User: How does this 65-residue minibinder sit on its target, a thioesterase family protein from Bradyrhizobium?

Target: MLSAQATFCAPQPGPRHAVSFAPPEDPKSLPDLTMIPDALMAQLRPLGPYSPQIKPSMDFRIPEIEHQLSAATAGPCLRFWIRCRQPLAAGSRAQAAVFAYLSDWWLNFSSVGGHLRDLQSRTPLYLSSLNHCIWFHRAFSPDAWMHVATESPSSNGGRGLSVAHVHDRDGTMLATSIQETLMVHPDARA

Starting design: MAPVFMSDDGSVTILNVTEEELKDPDALILKAGLEKGKTYFVVVLDLDGPDAKKPEIRTYDITVT

Co-folded model of the target and the binder:
């Protein structure tokens, strides 16, 4: 279950800036979840039952998959491309609702990624989404490719925080998502 | 299935429910925590099983009674 709060932005004139977007690449040429090698998937064992799953309505592509997902090189970050495969009517409420659904996808990996090496010899973590917030910076459709850059500024006390910056292929910033994740060792104090 | 329930105040809930539960307002209150008297926009994506090979989207409004 995800419980989230969304905030929408009504346009008014004012100064503008945005977080920089990574260099362009063709998301359709990037590997999806079916292309993760078995040896690399084994290193994701610490994620437990939250291992990635294929969803028919979701197109999800990961650049530099060996570097980003390997226990030897993973950091408190992950960037990927995502879109809804189903066309969505412009100006429809479905655009925001579908983005909310997609915004939970792999956001919490950034809270775990930097720990993957140390976790290889341990029982998998218990992971659970606790809080989720979305700031829509403009109207957009999640049926077009979106680049999601995630990072975790903090993991402490059995909780990790993950922040996502979402851009389209032109480098326009679309949304920001933030999620707090419970991330505990299974035999930790209740 | 995991429908998205979105209200005008920006609250969003996503959880697994059955088709029967989705049609039952009392189940939605108990399981999804939806507020009585509040209207939600519902989006259902193609999320489950091999019968989901042709993804489609269902959208509608509900008012919790």
């Amino acid at each position: 279950m995800l419980s989230a709060q969304a905030t929408f932005c009504a346009p008014q004139p004012g100064p503008r800036h945005a977080v920089s977007f990574a260099p362009p690449e063709d998301p359709k040429s990037l590997p999806d979840l079916t292309m993760i090698p078995d040896a690399l998937m084994a290193q994701l064992r610490p994620l437990g039952p939250y291992s990635p799953q294929i969803k028919p309505s979701m197109d999800f592509r990961i650049p530099e998959i060996e570097h980003q997902l390997s226990a030897a090189t993973a950091g408190p970050c992950l960037r990927f491309w995502i879109r809804c495969r189903q066309p969505l009517a412009a100006g429809s409420r479905a655009q925001a609702a579908v983005f909310a659904y997609l915004s939970d996808w792999w956001l919490n990996f950034s809270s775990v990624g930097g720990h993957l090496r140390d976790l290889q010899s341990r029982t998998p973590l218990y992971l659970s989404s606790l809080n989720h917030c979305i700031w829509f910076h403009r109207a957009f459709s999640p049926d077009a490719w979106m680049h999601v850059a995630t990072e975790s500024p903090s993991s402490n006390g059995g909780r990790g925080l993950s922040v996502a910056h979402v851009h389209d292929r032109d480098g326009t910033m679309l949304a920001t998502s933030i999620q707090e994740t419970l991330m505990v060792h299974p035999d930790a104090r209740a | 299935m995991a429908p998205v329930f979105m209200s005008d105040d920006g609250s969003v809930t996503i959880l697994n429910v059955t088709e029967e539960e989705l049609k039952d307002p009392d189940a939605l209150i108990l399981k999804a925590g939806l507020e009585k008297g509040k209207t939600y926009f519902v989006v259902v994506l193609d999320l489950d099983g091999p019968d989901a090979k042709k993804p489609e989207i269902r959208t509608y409004d509900i008012t919790v009674t």

Advisor: All structures and binding outcomes here are computer predictions, not measurements. The binder's second strand pairs with the target's first, with backbone hydrogen bonds from Gly10, Val12 and Ile14 to target Ala6, Ala4 and Leu2. Binder Val4, Met6, Phe41, Val43 and Leu45 cover a target helix around Ala97 and Tyr101. Binder Asp61 forms a salt bridge with target Arg93, and Glu56 has a backbone hydrogen bond with target Gln86.

User: With that as the reference, does the first trial, binder leucine 47 to phenylalanine plus glutamate 56 to leucine, undermine binding?

Advisor: No, it is predicted to keep pace, and the reference stays. Both are loop positions. Leu47 grazes target Ser57, whereas Phe47 finds no lasting partner. Leu56 keeps the Gln86 bond and adds contact with target Pro56 and Ser57, without net benefit.

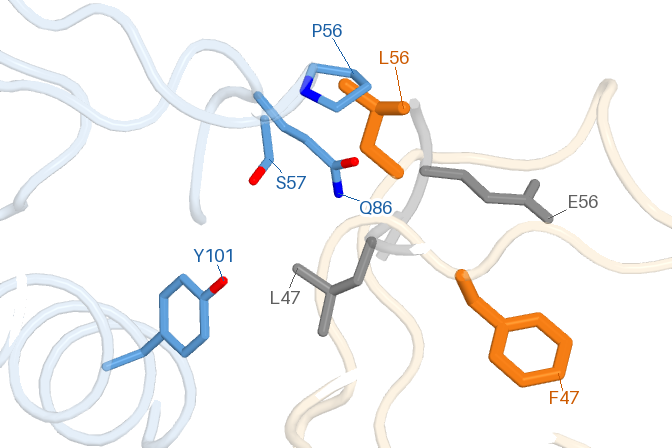
Leucine 47 to phenylalanine and glutamate 56 to leucine, with old side chains gray, new ones orange, and target Pro56, Ser57, Gln86 and Tyr101 blue. Only one of the repeated predictions is pictured each time, with dashes for its possible hydrogen bonds; a bond that most other predictions lack is treated as absent in the text.

User: Is binder lysine 31 to glutamine an upgrade or a downgrade?

Advisor: A large predicted downgrade. Lys31, in the second helix, only brushes target Met1, yet the variant cannot be placed reliably on the target. So faint a contact doesn't explain that.

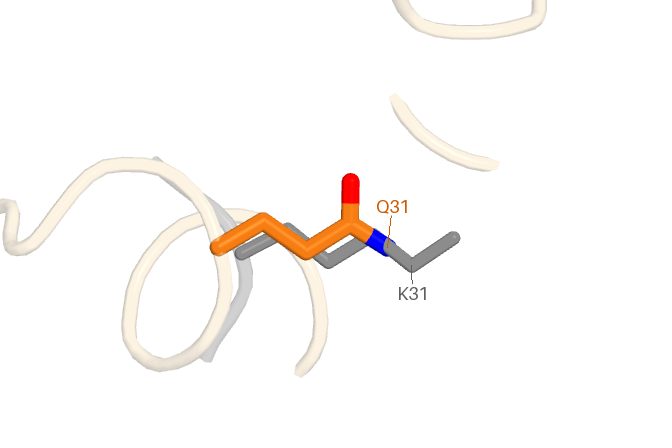
Lysine 31 to glutamine, with no target residue near enough to draw.

User: Is the variant with glycine 49 to aspartate and glutamate 56 to leucine predicted to bind better?

Advisor: No, predicted worse. Binder loop position 49 makes no consistent contact either way, and Leu56 merely skims target Gln86, losing the hydrogen bond. Replacing flexible glycine might reshape the loop, but this trial can't separate the mutations.

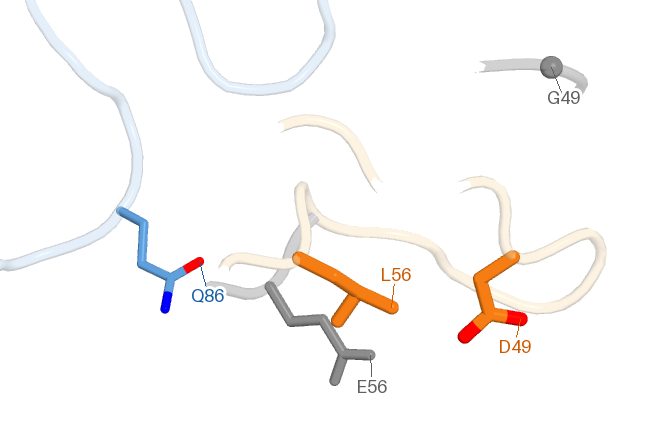
Glycine 49 to aspartate and glutamate 56 to leucine, beside target Gln86.

User: Where does aspartate 46 to methionine stand against the reference?

Advisor: Behind it in predicted binding. The binder's loop residue Asp46 lightly touches target Pro56, Ser57 and Gln86, while Met46 holds none of them. A short polar group may suit this largely polar spot better.

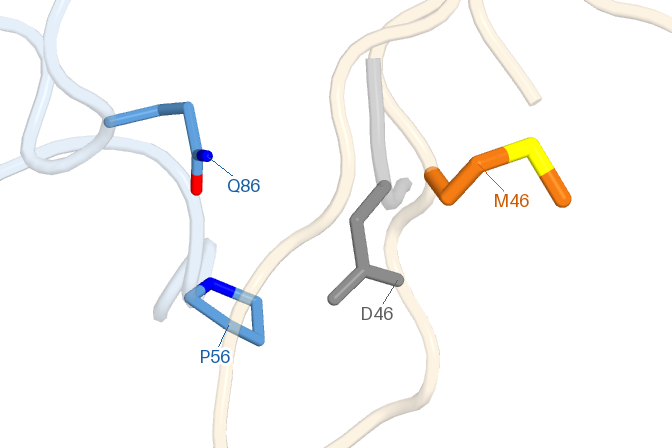
Aspartate 46 to methionine, near target Pro56 and Gln86.

User: Does glutamate 56 to threonine with threonine 59 to tyrosine improve binding?

Advisor: No, it is expected to bind worse. Binder Thr56 keeps the bond to target Gln86, and Tyr59, on the fourth strand, rests against target Ala94, which threonine hardly reaches. The contacts don't account for the decline.

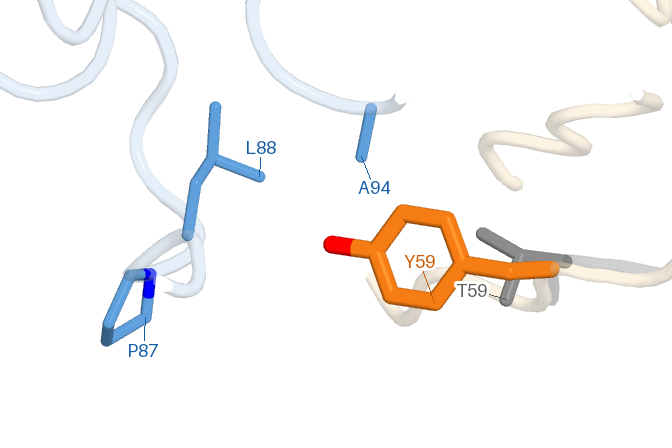
Threonine 59 to tyrosine, near target Pro87, Leu88 and Ala94.

User: What's the outcome of leucine 15 to glutamate?

Advisor: No meaningful predicted shift, so the starting design remains the reference. This binder loop residue trades nonpolar contact with target Met1 for a hydrogen bond to its backbone. Either chemistry seems acceptable here.

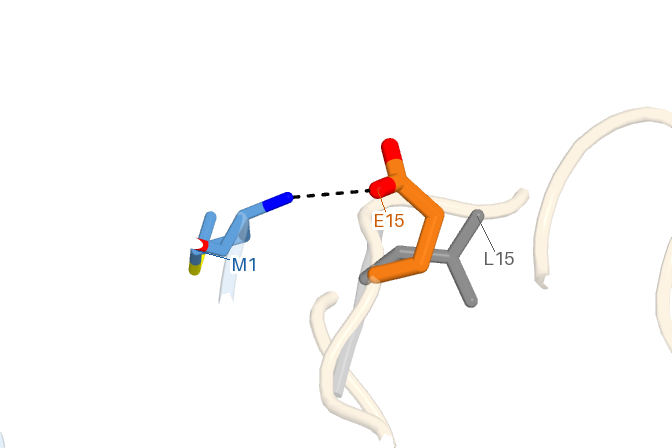
Leucine 15 to glutamate, beside target Met1.

User: Does glutamate 56 to leucine alone undermine what the reference does well?

Advisor: No, it builds on it with a large predicted gain and becomes the reference. The backbone bond to target Gln86 persists while other contacts rearrange. Binder Asp48 gains a salt bridge with target Lys55, Ala52 meets target Pro56, and Ala2 replaces Val4 against target Tyr101. Leucine may sit more comfortably than a charge near the target's nonpolar Leu88 and Val98, letting the loop settle. Its earlier partner mutations apparently mask that benefit.

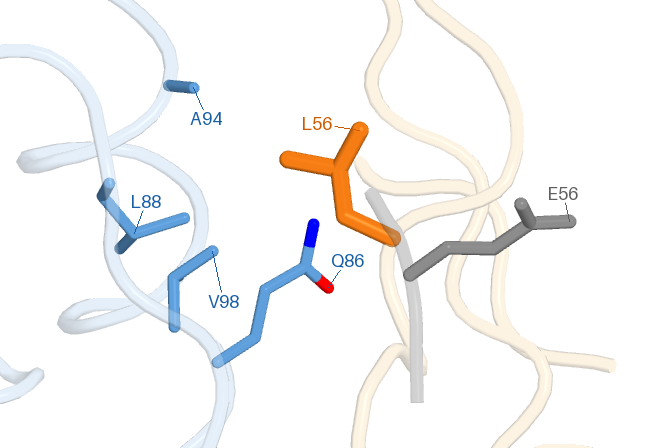
Glutamate 56 to leucine, with the old binder overlaid on the new pose, near target Gln86, Leu88, Ala94 and Val98.

User: Is lysine 36 to proline with leucine 56 to alanine an upgrade or a downgrade?

Advisor: A steep downgrade in the prediction. Binder loop position 36 stays clear of the target. Ala56 touches target Gln86 without the hydrogen bond, and binder Asp48 and Ala52 lose their holds on target Lys55 through Ser57. Alanine may be too small, or proline may strain the fold.

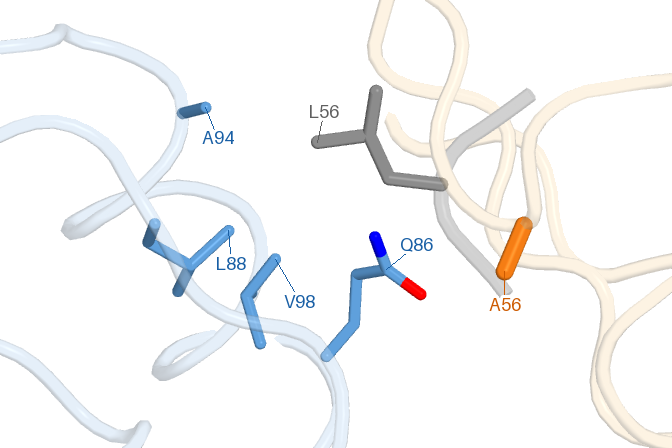
Leucine 56 to alanine, near target Gln86, Leu88, Ala94 and Val98.

User: Is valine 12 to isoleucine with leucine 56 to asparagine predicted to bind better?

Advisor: No, predicted far worse. Binder Ile12 preserves the strand pairing with target Ala4 and also reaches target Ala100. Polar Asn56, however, loses the bond to target Gln86, and binder Lys54 lets go of that residue too. This points toward position 56 without isolating it.

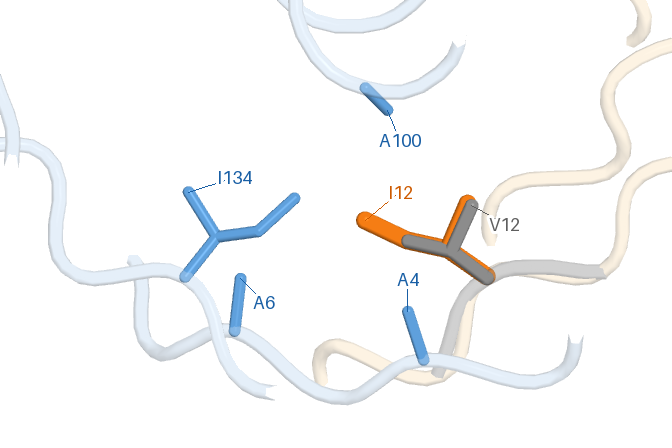
Valine 12 to isoleucine, among target Ala4, Ala6, Ala100 and Ile134.

User: Where does leucine 47 to phenylalanine with glycine 49 to aspartate stand?

Advisor: Ahead in predicted binding, and both mutations join Leu56 in the reference. Binder Leu47 lies against target Tyr101, whereas Phe47 nestles among target Ser57, Met58, Cys84, Tyr101 and Leu102. Asp49 just brushes target Pro56, and binder Ala52 loses its contacts. An aromatic ring plausibly fills this mostly nonpolar pocket better. Yet each mutation has appeared with Leu56 without a gain, so the combination seems to matter.

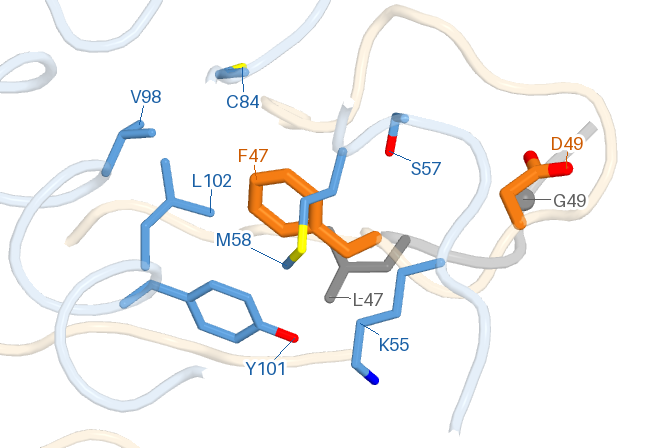
Leucine 47 to phenylalanine and glycine 49 to aspartate, near target Lys55, Ser57, Met58, Cys84, Val98, Tyr101 and Leu102.

User: Does alanine 2 to methionine with leucine 45 to isoleucine improve binding?

Advisor: No, predicted binding falls sharply. Both binder strand positions keep their partners, target Tyr101 for Met2 and target Val98 and Tyr101 for Ile45. Elsewhere, binder Ile14 leaves target Ala100 and Lys54 leaves target Gln86. Extra bulk or different branching may disturb the fit against the helix.

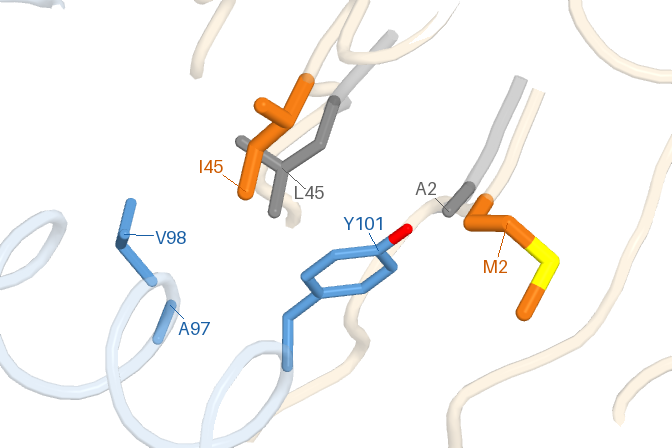
Alanine 2 to methionine and leucine 45 to isoleucine, beside target Ala97, Val98 and Tyr101.

User: What's the outcome of lysine 54 to aspartate?

Advisor: A large reduction in predicted binding. In the binder's loop, Lys54 leans on target Gln86, while Asp54 makes no stable contact, and the contacts along the target helix reshuffle. Aspartate may be too short, or its negative charge may unsettle a loop already carrying several aspartates.

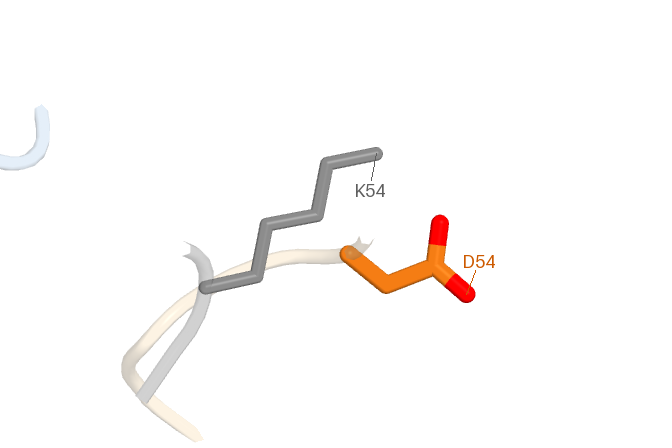
Lysine 54 to aspartate, with the old binder overlaid on the new pose and no target residue near enough to draw.

User: Does lysine 31 to asparagine with phenylalanine 47 to tyrosine undermine the reference?

Advisor: Yes, severely, by prediction. Binder Asn31 grazes target Met1 as lysine does, but Tyr47 loses all of phenylalanine's pocket contacts. Binder Asp9 and Gly10 also lose their bonds to target Gln5. The added hydroxyl may fit the pocket poorly, though position 31 has proved sensitive on its own.

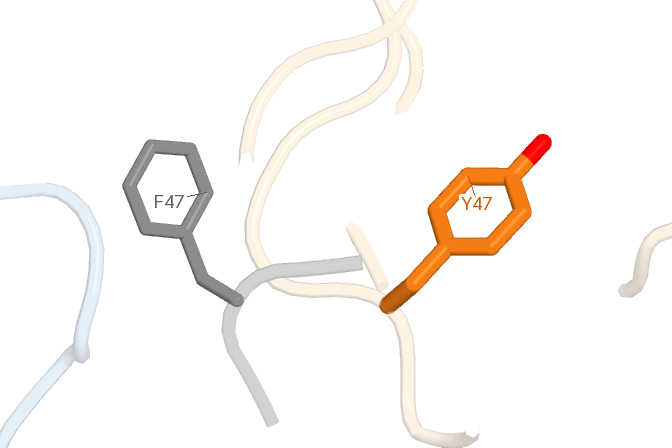
Phenylalanine 47 to tyrosine, with the old binder overlaid on the new pose and no target residue near enough to draw.

User: Is proline 55 to tyrosine an upgrade or a downgrade?

Advisor: A major predicted downgrade. Binder Pro55 tucks against target Ser57, Cys84 and Gln86, whereas the tyrosine variant has no trustworthy placement. Proline's compact, rigid ring probably both fits this spot and shapes the loop.

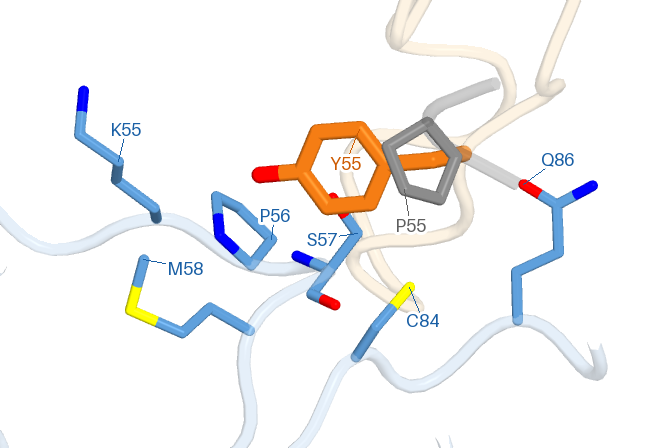
Proline 55 to tyrosine, with the variant overlaid on the earlier pose, near target Lys55, Pro56, Ser57, Met58, Cys84 and Gln86.

User: Is lysine 53 to arginine with leucine 56 to tyrosine predicted to bind better?

Advisor: No, predicted much worse. Binder loop position 53 stays marginal, brushing target Ser57 and Arg85 instead of Ser57 and Gln86. Tyr56 loses the hydrogen bond to target Gln86. Its ring may be too bulky, though arginine could contribute.

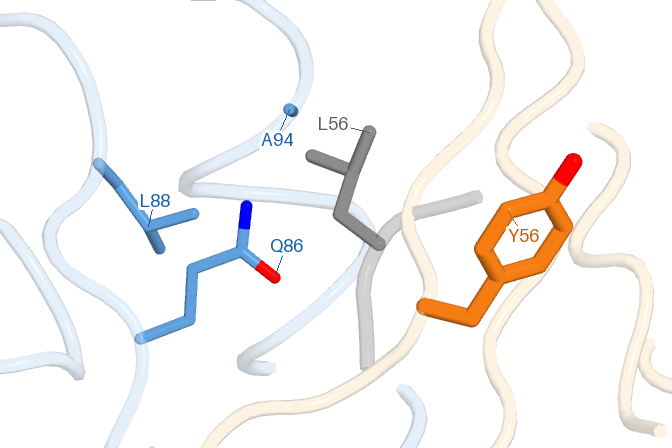
Leucine 56 to tyrosine, near target Gln86, Leu88 and Ala94.

User: Where does leucine 56 to methionine stand?

Advisor: Far behind the reference in predicted binding. Binder Met56 only skims target Ser57 and Gln86, the hydrogen bond disappears, and binder Phe47 loses target Cys84. Since this mutation comes alone, being nonpolar appears insufficient, and leucine's branched shape probably matters.

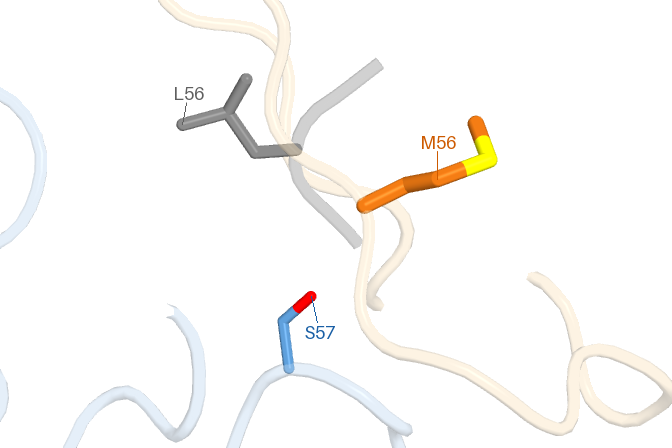
Leucine 56 to methionine, with the old binder overlaid on the new pose, near target Ser57.

User: Does threonine 13 to asparagine with phenylalanine 47 to tryptophan improve binding?

Advisor: No, it is predicted to bind far worse. On the binder's pairing strand, Asn13 gives up target Met1 for glancing contact with target Leu2 and Ser3. Trp47 loses the pocket, and the binder shifts position. Tryptophan may be too large, although neither mutation is tested alone.

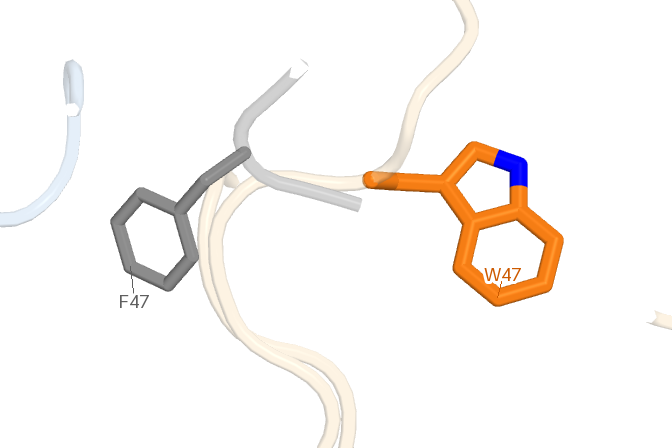
Phenylalanine 47 to tryptophan, with the old binder overlaid on the new pose and no target residue near enough to draw.

User: Which design comes out best overall?

Advisor: The one carrying leucine 47 to phenylalanine, glycine 49 to aspartate and glutamate 56 to leucine. It is predicted to bind far better than the start, with a confidently modelled interface.

Final design: MAPVFMSDDGSVTILNVTEEELKDPDALILKAGLEKGKTYFVVVLDFDDPDAKKPLIRTYDITVT

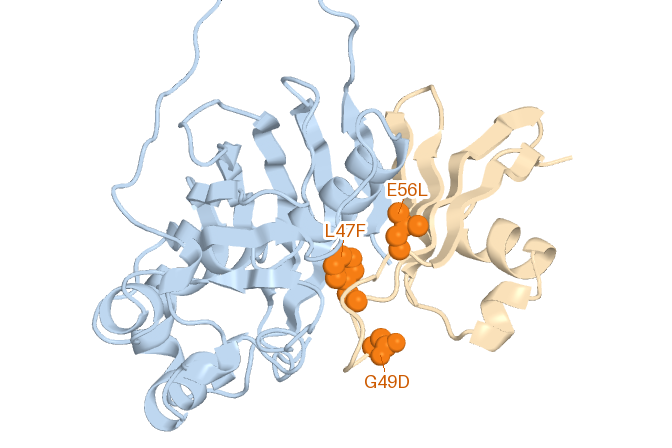
The final complex, with the target pale blue, the binder pale orange and side chains that differ from the start as orange spheres.

User: What does this target want from a binder?

Advisor: The predictions favor backbone pairing of binder Gly10, Val12 and Ile14 with the target's first strand. They favor nonpolar side chains at binder positions 2, 4, 6, 14, 43 and 45 over the target helix, with Asp61 opposite target Arg93.

The gains come from the binder's loop. There the predictions favor Leu56, with its backbone bond to target Gln86, and Phe47, accompanied by Asp49, in the pocket around target Met58, Cys84, Tyr101 and Leu102. Compact Pro55, long Lys54 and the salt bridge from Asp48 to target Lys55 complete that patch. Binder position 15 tolerates leucine or glutamate in the starting design.

They disfavor methionine at binder position 46 or 56, aspartate at 54, tyrosine at 55 and glutamine at 31. Rings larger than phenylalanine at 47, and the other replacements for Leu56, also look unfavorable, though that evidence comes from paired mutations.